The target is a secreted repeat protein with a Y-X4-D motif, from a Chloroflexota bacterium.

Target sequence: MGTLLVAASNGHTLYTFNSDTLGVSNCKSGCSSTWPPLSVPAGVTPSGGAGVTGPLGTITRDDGSLQVTYKGLPLYFFHGDSKPGDTNGNYTGWKLVKP

Starting nanobody, numbered sequentially along the chain: QVQLQESGGGLVQPGGSLRLSCSASGSISRIYLMGWYRQALGKQRELVANIFDNGRPYYIDSVKGRFTISRDNAKNMVYLQMNSLKPEDTAVYFCNALPLIYIPSPNGGGYWGQGTQVTVSS

This is the structural model for those sequences.
């Protein structure tokens, strides 16, 4: 699998959606139930640890929540991952996030 | 590398107070979550309190109402004010700093300090 990025909130693996474009999430309602967005509250600035060298940002989703982006692409969890280290979301159409 | 340095530990009587400080130095990105963990002799390390970038705190039940965590983002400092100390609070206290997105390691995520001893005894 190589070196992967995880979120501090739960230690879970992060994914990008191949149908997304820079700054745009195409994973809406039903999709987002299976692939929850990585969200931050208002006032929380996304940050990266050692080795996380790409730019971090946010986009505003239709419901007003802020989703974190990495290298311009929206970040997601996979609902089927139950513990840190799981990579069960490695399906066609989705990619694991590398530094 | 980020280095965390704790200070403020010591020996105190039951009912007393201590204030722990932790400074972060080195090549540092913005830190999402800072916190304090403690490890008593013969026990596993346990969370005590965390504080998010926006100042929202979290405490374990055994310290609520007695301990207060705060942070100064401009100085990269986190503090733990410990009041009404009890013998069961005796432990080495470790500072932890965790960015929002990180690369996992065998020692856990983020950055750790060396620890400062807190001893509560008469």
């Amino acid at each position: 699998m190589g070196t992967l990025l995880v979120a501090a909130s739960n230690g879970h693996t992060l994914y990008t959606f191949n149908s997304d474009t820079l700054g745009v999430s195409n994973c809406k309602s039903g999709c987002s139930s299976t692939w929850p967005p990585l969200s931050v509250p208002a006032g929380v600035t996304p940050s990266g640890g050692a080795g996380v060298t790409g730019p971090l940002g946010t986009i505003t989703r239709d419901d007003g929540s802020l989703q974190v982006t990495y290298k311009g692409l929206p970040l997601y969890f996979f609902h089927g991952d139950s513990k840190p280290g799981d990579t069960n979301g490695n399906y066609t159409g989705w990619k694991l996030v590398k530094p | 590398q980020v280095q965390l340095q704790e200070s403020g530990g010591g020996l105190v009587q039951p009912g007393g107070s201590l204030r722990l400080s932790c400074s972060a130095s080195g090549s540092i990105s913005r830190i999402y979550l800072m916190g304090w963990y403690r490890q008593a002799l013969g026990k596993q390390r346990e969370l005590v309190a965390n504080i998010f970038d926006n100042g929202r705190p979290y405490y374990i039940d055994s310290v609520k109402g007695r301990f207060t965590i705060s942070r100064d983002n401009a100085k990269n400092m986190v503090y733990l004010q410990m009041n009404s100390l009890k013998p069961e609070d005796t432990a080495v206290y470790f500072c932890n700093a965790l960015p929002l997105i990180y690369i996992p390691s065998p020692n856990g995520g983020g950055y750790w300090g060396q620890g400062t001893q807190v001893t509560v005894s008469s």

Nothing here is measured; structures and outcomes alike are computed predictions.

The first candidate mutates Y to T at position 102, in CDR3, and predicted binding is improved. The starting design has no reliable placement, so there are no old contacts to compare. T102 pairs its backbone with that of target V6 and rests against target A8. Threonine favors extended conformations, which may suit pairing with this strand. This becomes the baseline, the best design so far.

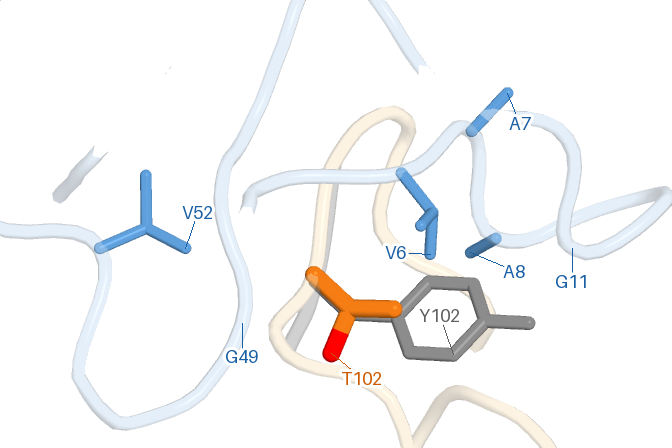
Y to T at position 102, with the old side chain gray, the new one orange, and target residues including V6 and A8 blue. These views use one predicted model apiece and draw its polar contacts as dashes; some don't hold up in repeat predictions, and the text doesn't count them.

Next come Y to N at position 32 in CDR1 and N to S at position 54 in CDR2, which together score above the baseline and are kept. Y32 lies against target V40 and V44, with a backbone hydrogen bond to S47. N32 instead hydrogen-bonds to the target backbone at T45 and S47 and to the S47 side chain, and touches P46. S54 gives up a bond to target A42 but stays against G43. A short amide plausibly suits this loop's exposed backbone, though this comparison cannot separate the mutations.

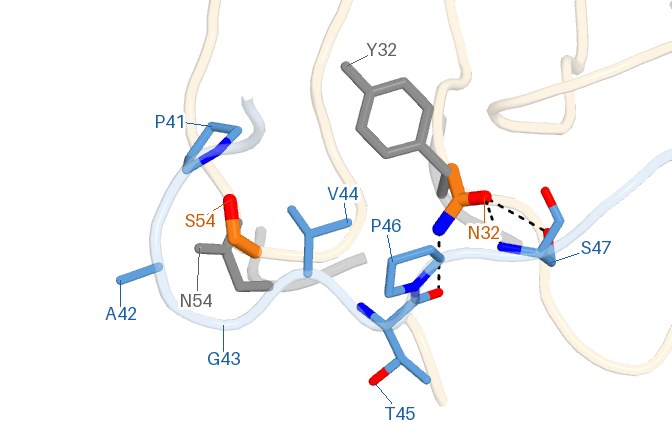
Y to N at position 32 and N to S at position 54, beside target P41 through S47.

Mutating F to G at position 52 is predicted to destabilize the complex severely. F52, in CDR2, covers target P41 and V44; with glycine, the nanobody can no longer be placed with confidence. Lost hydrophobic contact and a floppier backbone are likely causes. F52 stays.

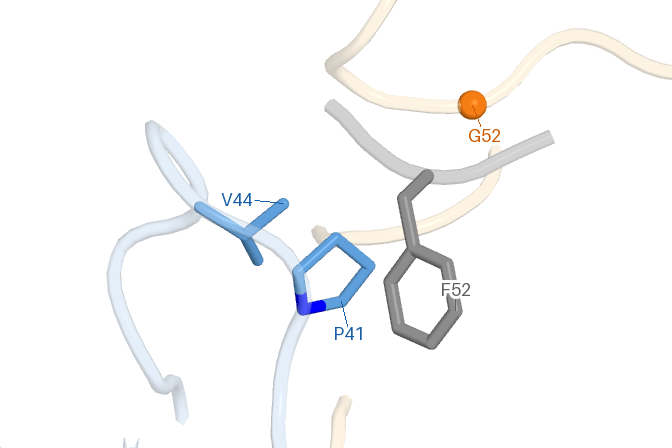
F to G at position 52, with target P41 and V44.

With N to M at position 32 and I to E at position 101, predicted binding is greatly reduced. No credible pose remains. Methionine cannot reproduce the side-chain hydrogen bonds of N32, while glutamate brings a charge to where I101, in CDR3, nestles among target L5, L14, L38 and L75. Either could be responsible, and neither is kept.

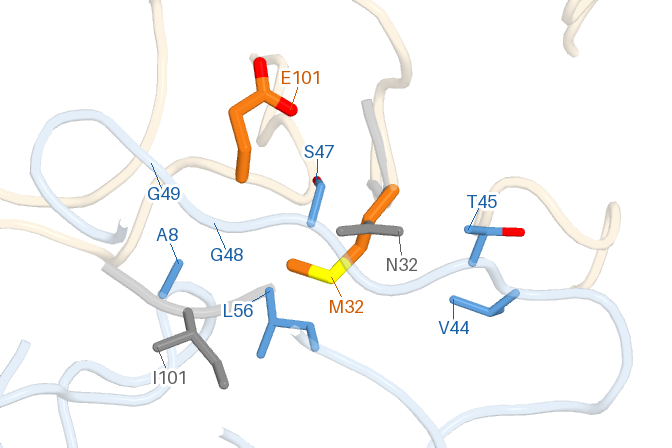
N to M at position 32 and I to E at position 101, overlaid on the earlier pose near target T45, S47 and L56.

A candidate with N to S at position 32 scores below the baseline and is dropped. Serine still hydrogen-bonds to target T45 and S47 but lacks asparagine's contact with P46. Binder R30 also loses its backbone bond to target S47, amid other gains and losses. The shorter side chain may fit this loop less fully.

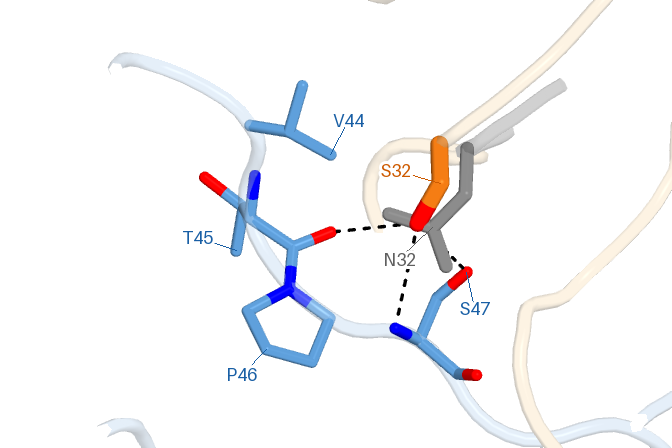
N to S at position 32, alongside target V44 through S47.

The modelled interface improves with L to N at position 98 and P to R at position 104, both in CDR3. Position 98 touches target A8 before and after. Where P104 only leans on target V6, R104 also contacts L4, pairs with its backbone and hydrogen-bonds to the backbone of G85. Proline has no backbone NH, so replacing it may extend the strand pairing, although the gain belongs to the pair. Both carry forward.

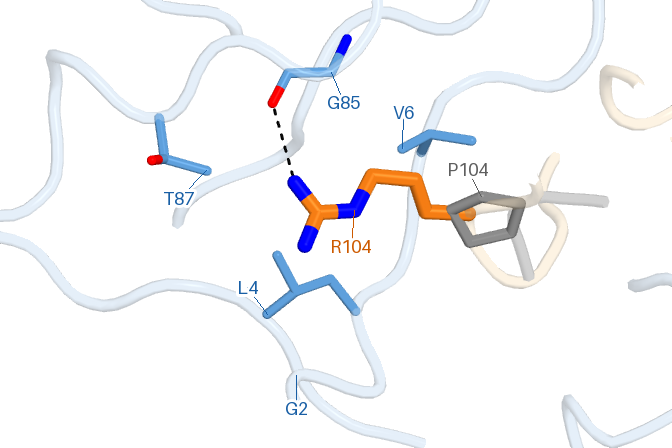
P to R at position 104, with target L4, V6 and G85.

Changing L to F at position 33, in CDR1, is inferior by the score. Leucine only grazes target S9, whereas phenylalanine presses on A8 and S9. Meanwhile binder R30 and D53 lose contacts with target T45, so the ring may shift the nanobody's hold on that loop. L33 remains.

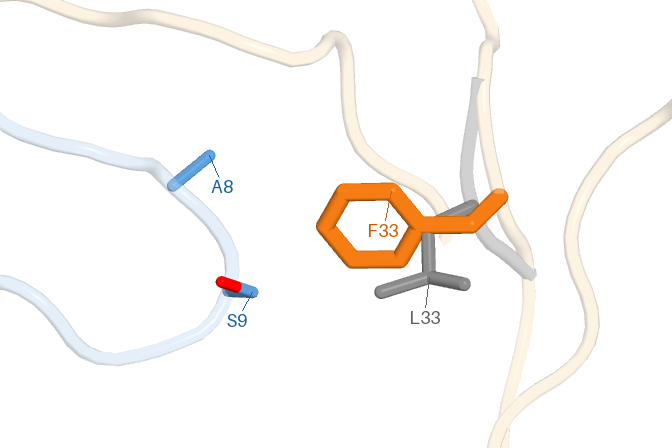
L to F at position 33, next to target A8 and S9.

When N goes back to Y at position 32, the modelled interface deteriorates sharply. The pose changes: tyrosine sits on target A8 and S9, the asparagine's hydrogen bonds vanish, and binder F52 leaves target P41 and V44. This isolated reversal suggests that N32, which stays, helps set the nanobody's orientation.

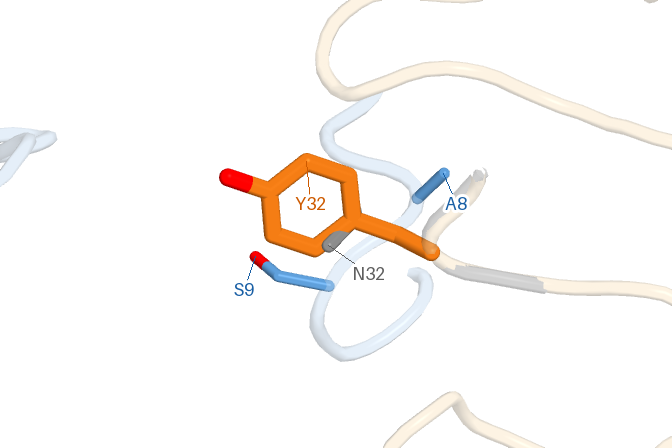
N to Y at position 32 near target A8 and S9, with the old binder overlaid on the new pose.

Combining F to M at position 52 with I to N at position 103 leaves predicted binding essentially unchanged. M52 retains the contacts with target P41 and V44 and adds V40. In CDR3, N103 trades packing against target T3, G51 and P99 for a hydrogen bond to the A50 backbone. Binder N32 also loses some contacts, so gains and losses may cancel. The baseline stands.

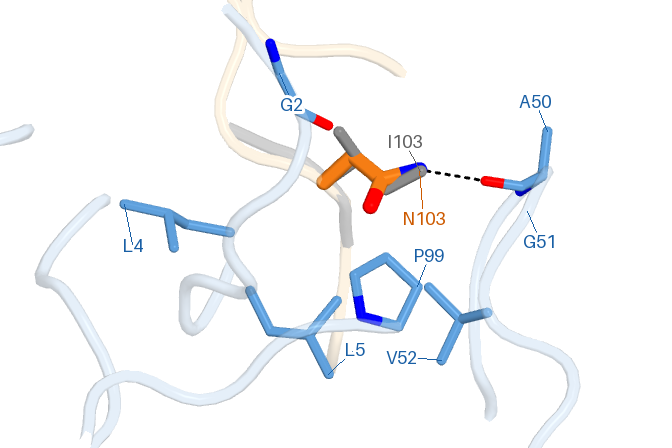
I to N at position 103, among target A50, G51 and P99.

On its own, F to W at position 52 is predicted to stabilize the complex. Tryptophan spans target V40 as well as P41 and V44, and binder N98 and L100 gain contacts with target S9 and L38, respectively. The broader ring probably covers this hydrophobic patch better. W52 joins the baseline.

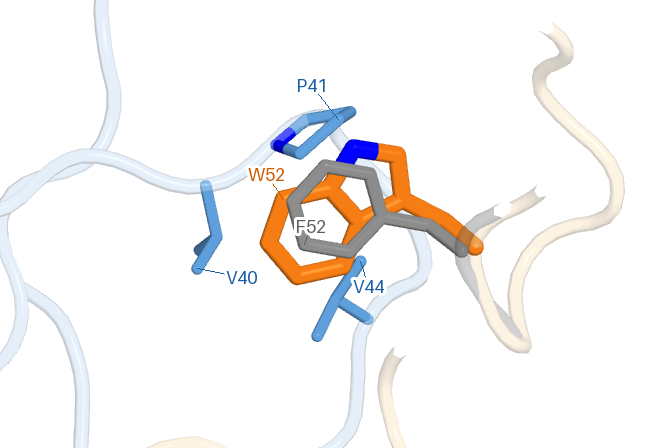
F to W at position 52, against target V40, P41 and V44.

The candidate carrying N to D at position 32 scores far below the baseline and is discarded. It has no dependable pose. Aspartate is nearly the same shape as asparagine, but its charged side chain cannot donate hydrogen bonds, which likely makes it a poor partner for the backbone carbonyls of target T45 and S47.

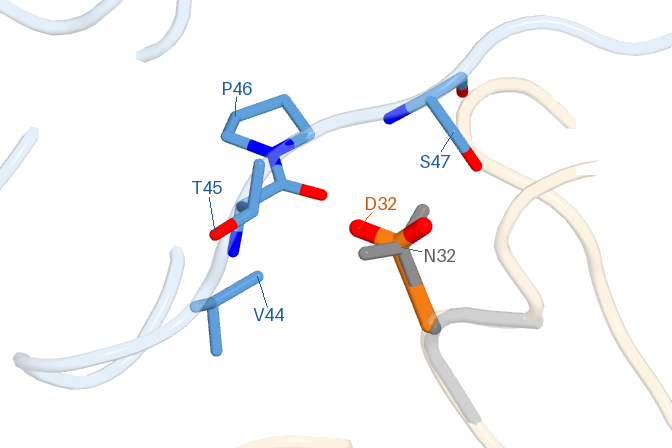
N to D at position 32, overlaid on the earlier pose beside target V44 through S47.

Predicted binding is reduced by I to L at position 101 together with I to T at position 103. L101 keeps the backbone bonds to target S47 and G49, but its side chain moves from target L5, L14 and L38 to L56 and L75. T103 still touches target T3 and G51, loses P99 and bonds to the A50 backbone. Leucine's different branching may fit the pocket less well, but its effect is not isolated. Neither is retained.

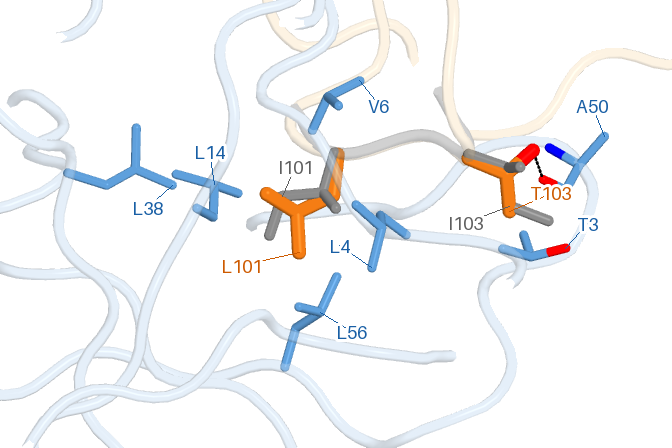
I to L at position 101 and I to T at position 103, with target T3, L14, L38, A50 and L56.

Pairing N to L at position 98 with I to T at position 103 is inferior by the score. L98 touches target A8 and S9 just as asparagine does, and T103 again exchanges target P99 for A50. Binder L100 loses target L38, and binder R104 no longer packs against target G85. These small shifts do not clearly explain the result, and the baseline holds.

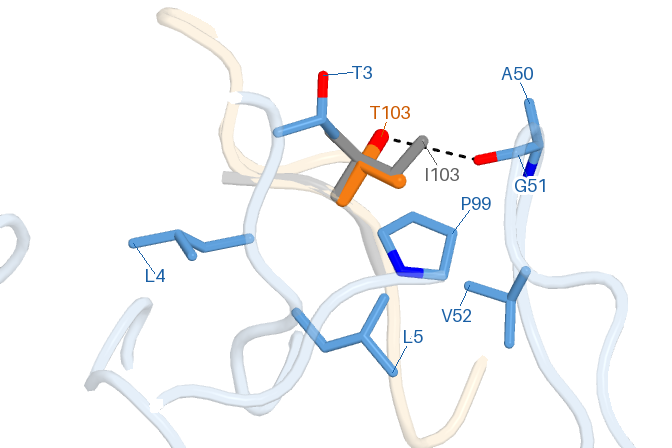
I to T at position 103, near target T3, A50, G51 and P99.

With N to H at position 98, the candidate scores about level with the baseline. Histidine keeps the contacts with target A8 and S9, suggesting room for another polar side chain here. N98 is retained.

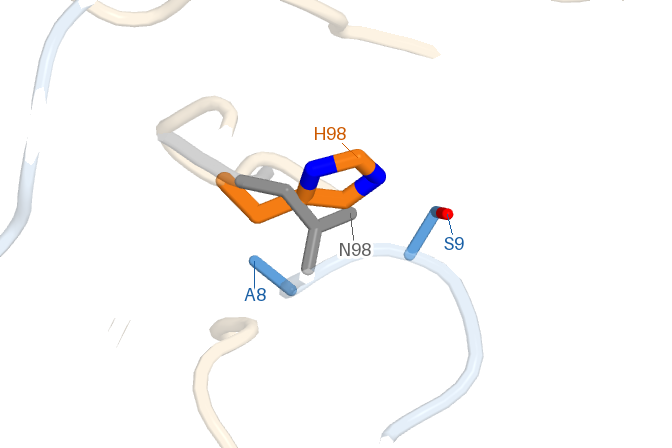
N to H at position 98, beside target A8 and S9.

Together, N to L at position 98 and I to L at position 101 are predicted to destabilize the complex. Position 98 keeps its partners, while L101 again leaves target L5, L14 and L38, now for L56, Y70 and L75. That recurring shift casts suspicion on L101, though losing the polar group at 98 may also matter. Both are set aside.

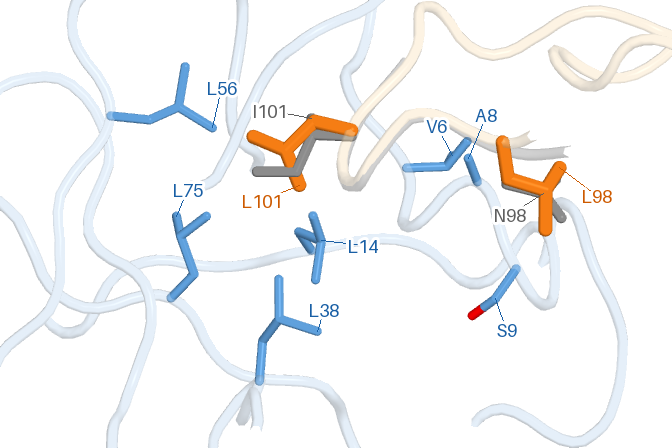
N to L at position 98 and I to L at position 101, with target A8, S9, L14, L38, L56 and L75.

A candidate with S to F at position 29, in CDR1, and I to T at position 103 is superior by the score and becomes the baseline. S29 only brushes target G48 and G49, whereas F29 lies against G49, where the absence of a side chain lets a ring approach the backbone. T103 again swaps target P99 for the A50 hydrogen bond. Since T103 also appears in inferior candidates, F29 is a tempting explanation, but neither mutation is tested alone.

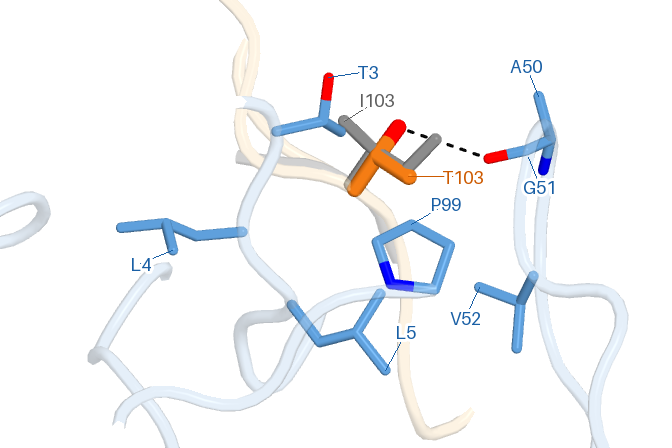
I to T at position 103, surrounded by target T3, A50, G51 and P99.

That candidate is the best overall, scoring far above the start with a confidently predicted interface: QVQLQESGGGLVQPGGSLRLSCSASGSIFRINLMGWYRQALGKQRELVANIWDSGRPYYIDSVKGRFTISRDNAKNMVYLQMNSLKPEDTAVYFCNANPLITTRSPNGGGYWGQGTQVTVSS

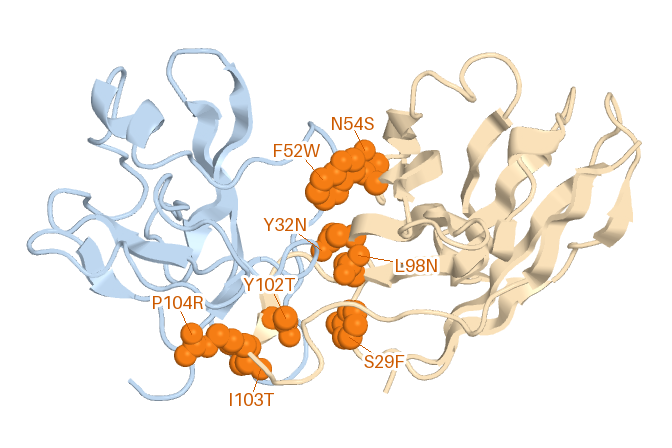
The whole final complex, with the target pale blue, the binder pale orange and side chains that differ from the start as orange spheres.

The predictions favor a binder that pairs with this target's backbone. Binder positions 100 to 104 hydrogen-bond to target L4, V6 and A8 along one segment and S47, G49 and A50 along another. Threonine is favored over tyrosine at 102, and isoleucine at 101 suits the target's leucine cluster. The best design also has polar N98, T103, R104 in place of proline and aromatic F29, though each arrives with a second mutation.

Along the target loop from V40 to S47, the predictions favor a large hydrophobic side chain at binder position 52, with tryptophan the best tried, and a compact, neutral hydrogen-bond donor at 32, specifically asparagine. They disfavor glycine at 52, phenylalanine at 33, and serine or especially aspartate or tyrosine at 32. On the weaker evidence of paired mutations, they also argue against methionine at 32, leucine at 98, and glutamate or leucine at 101.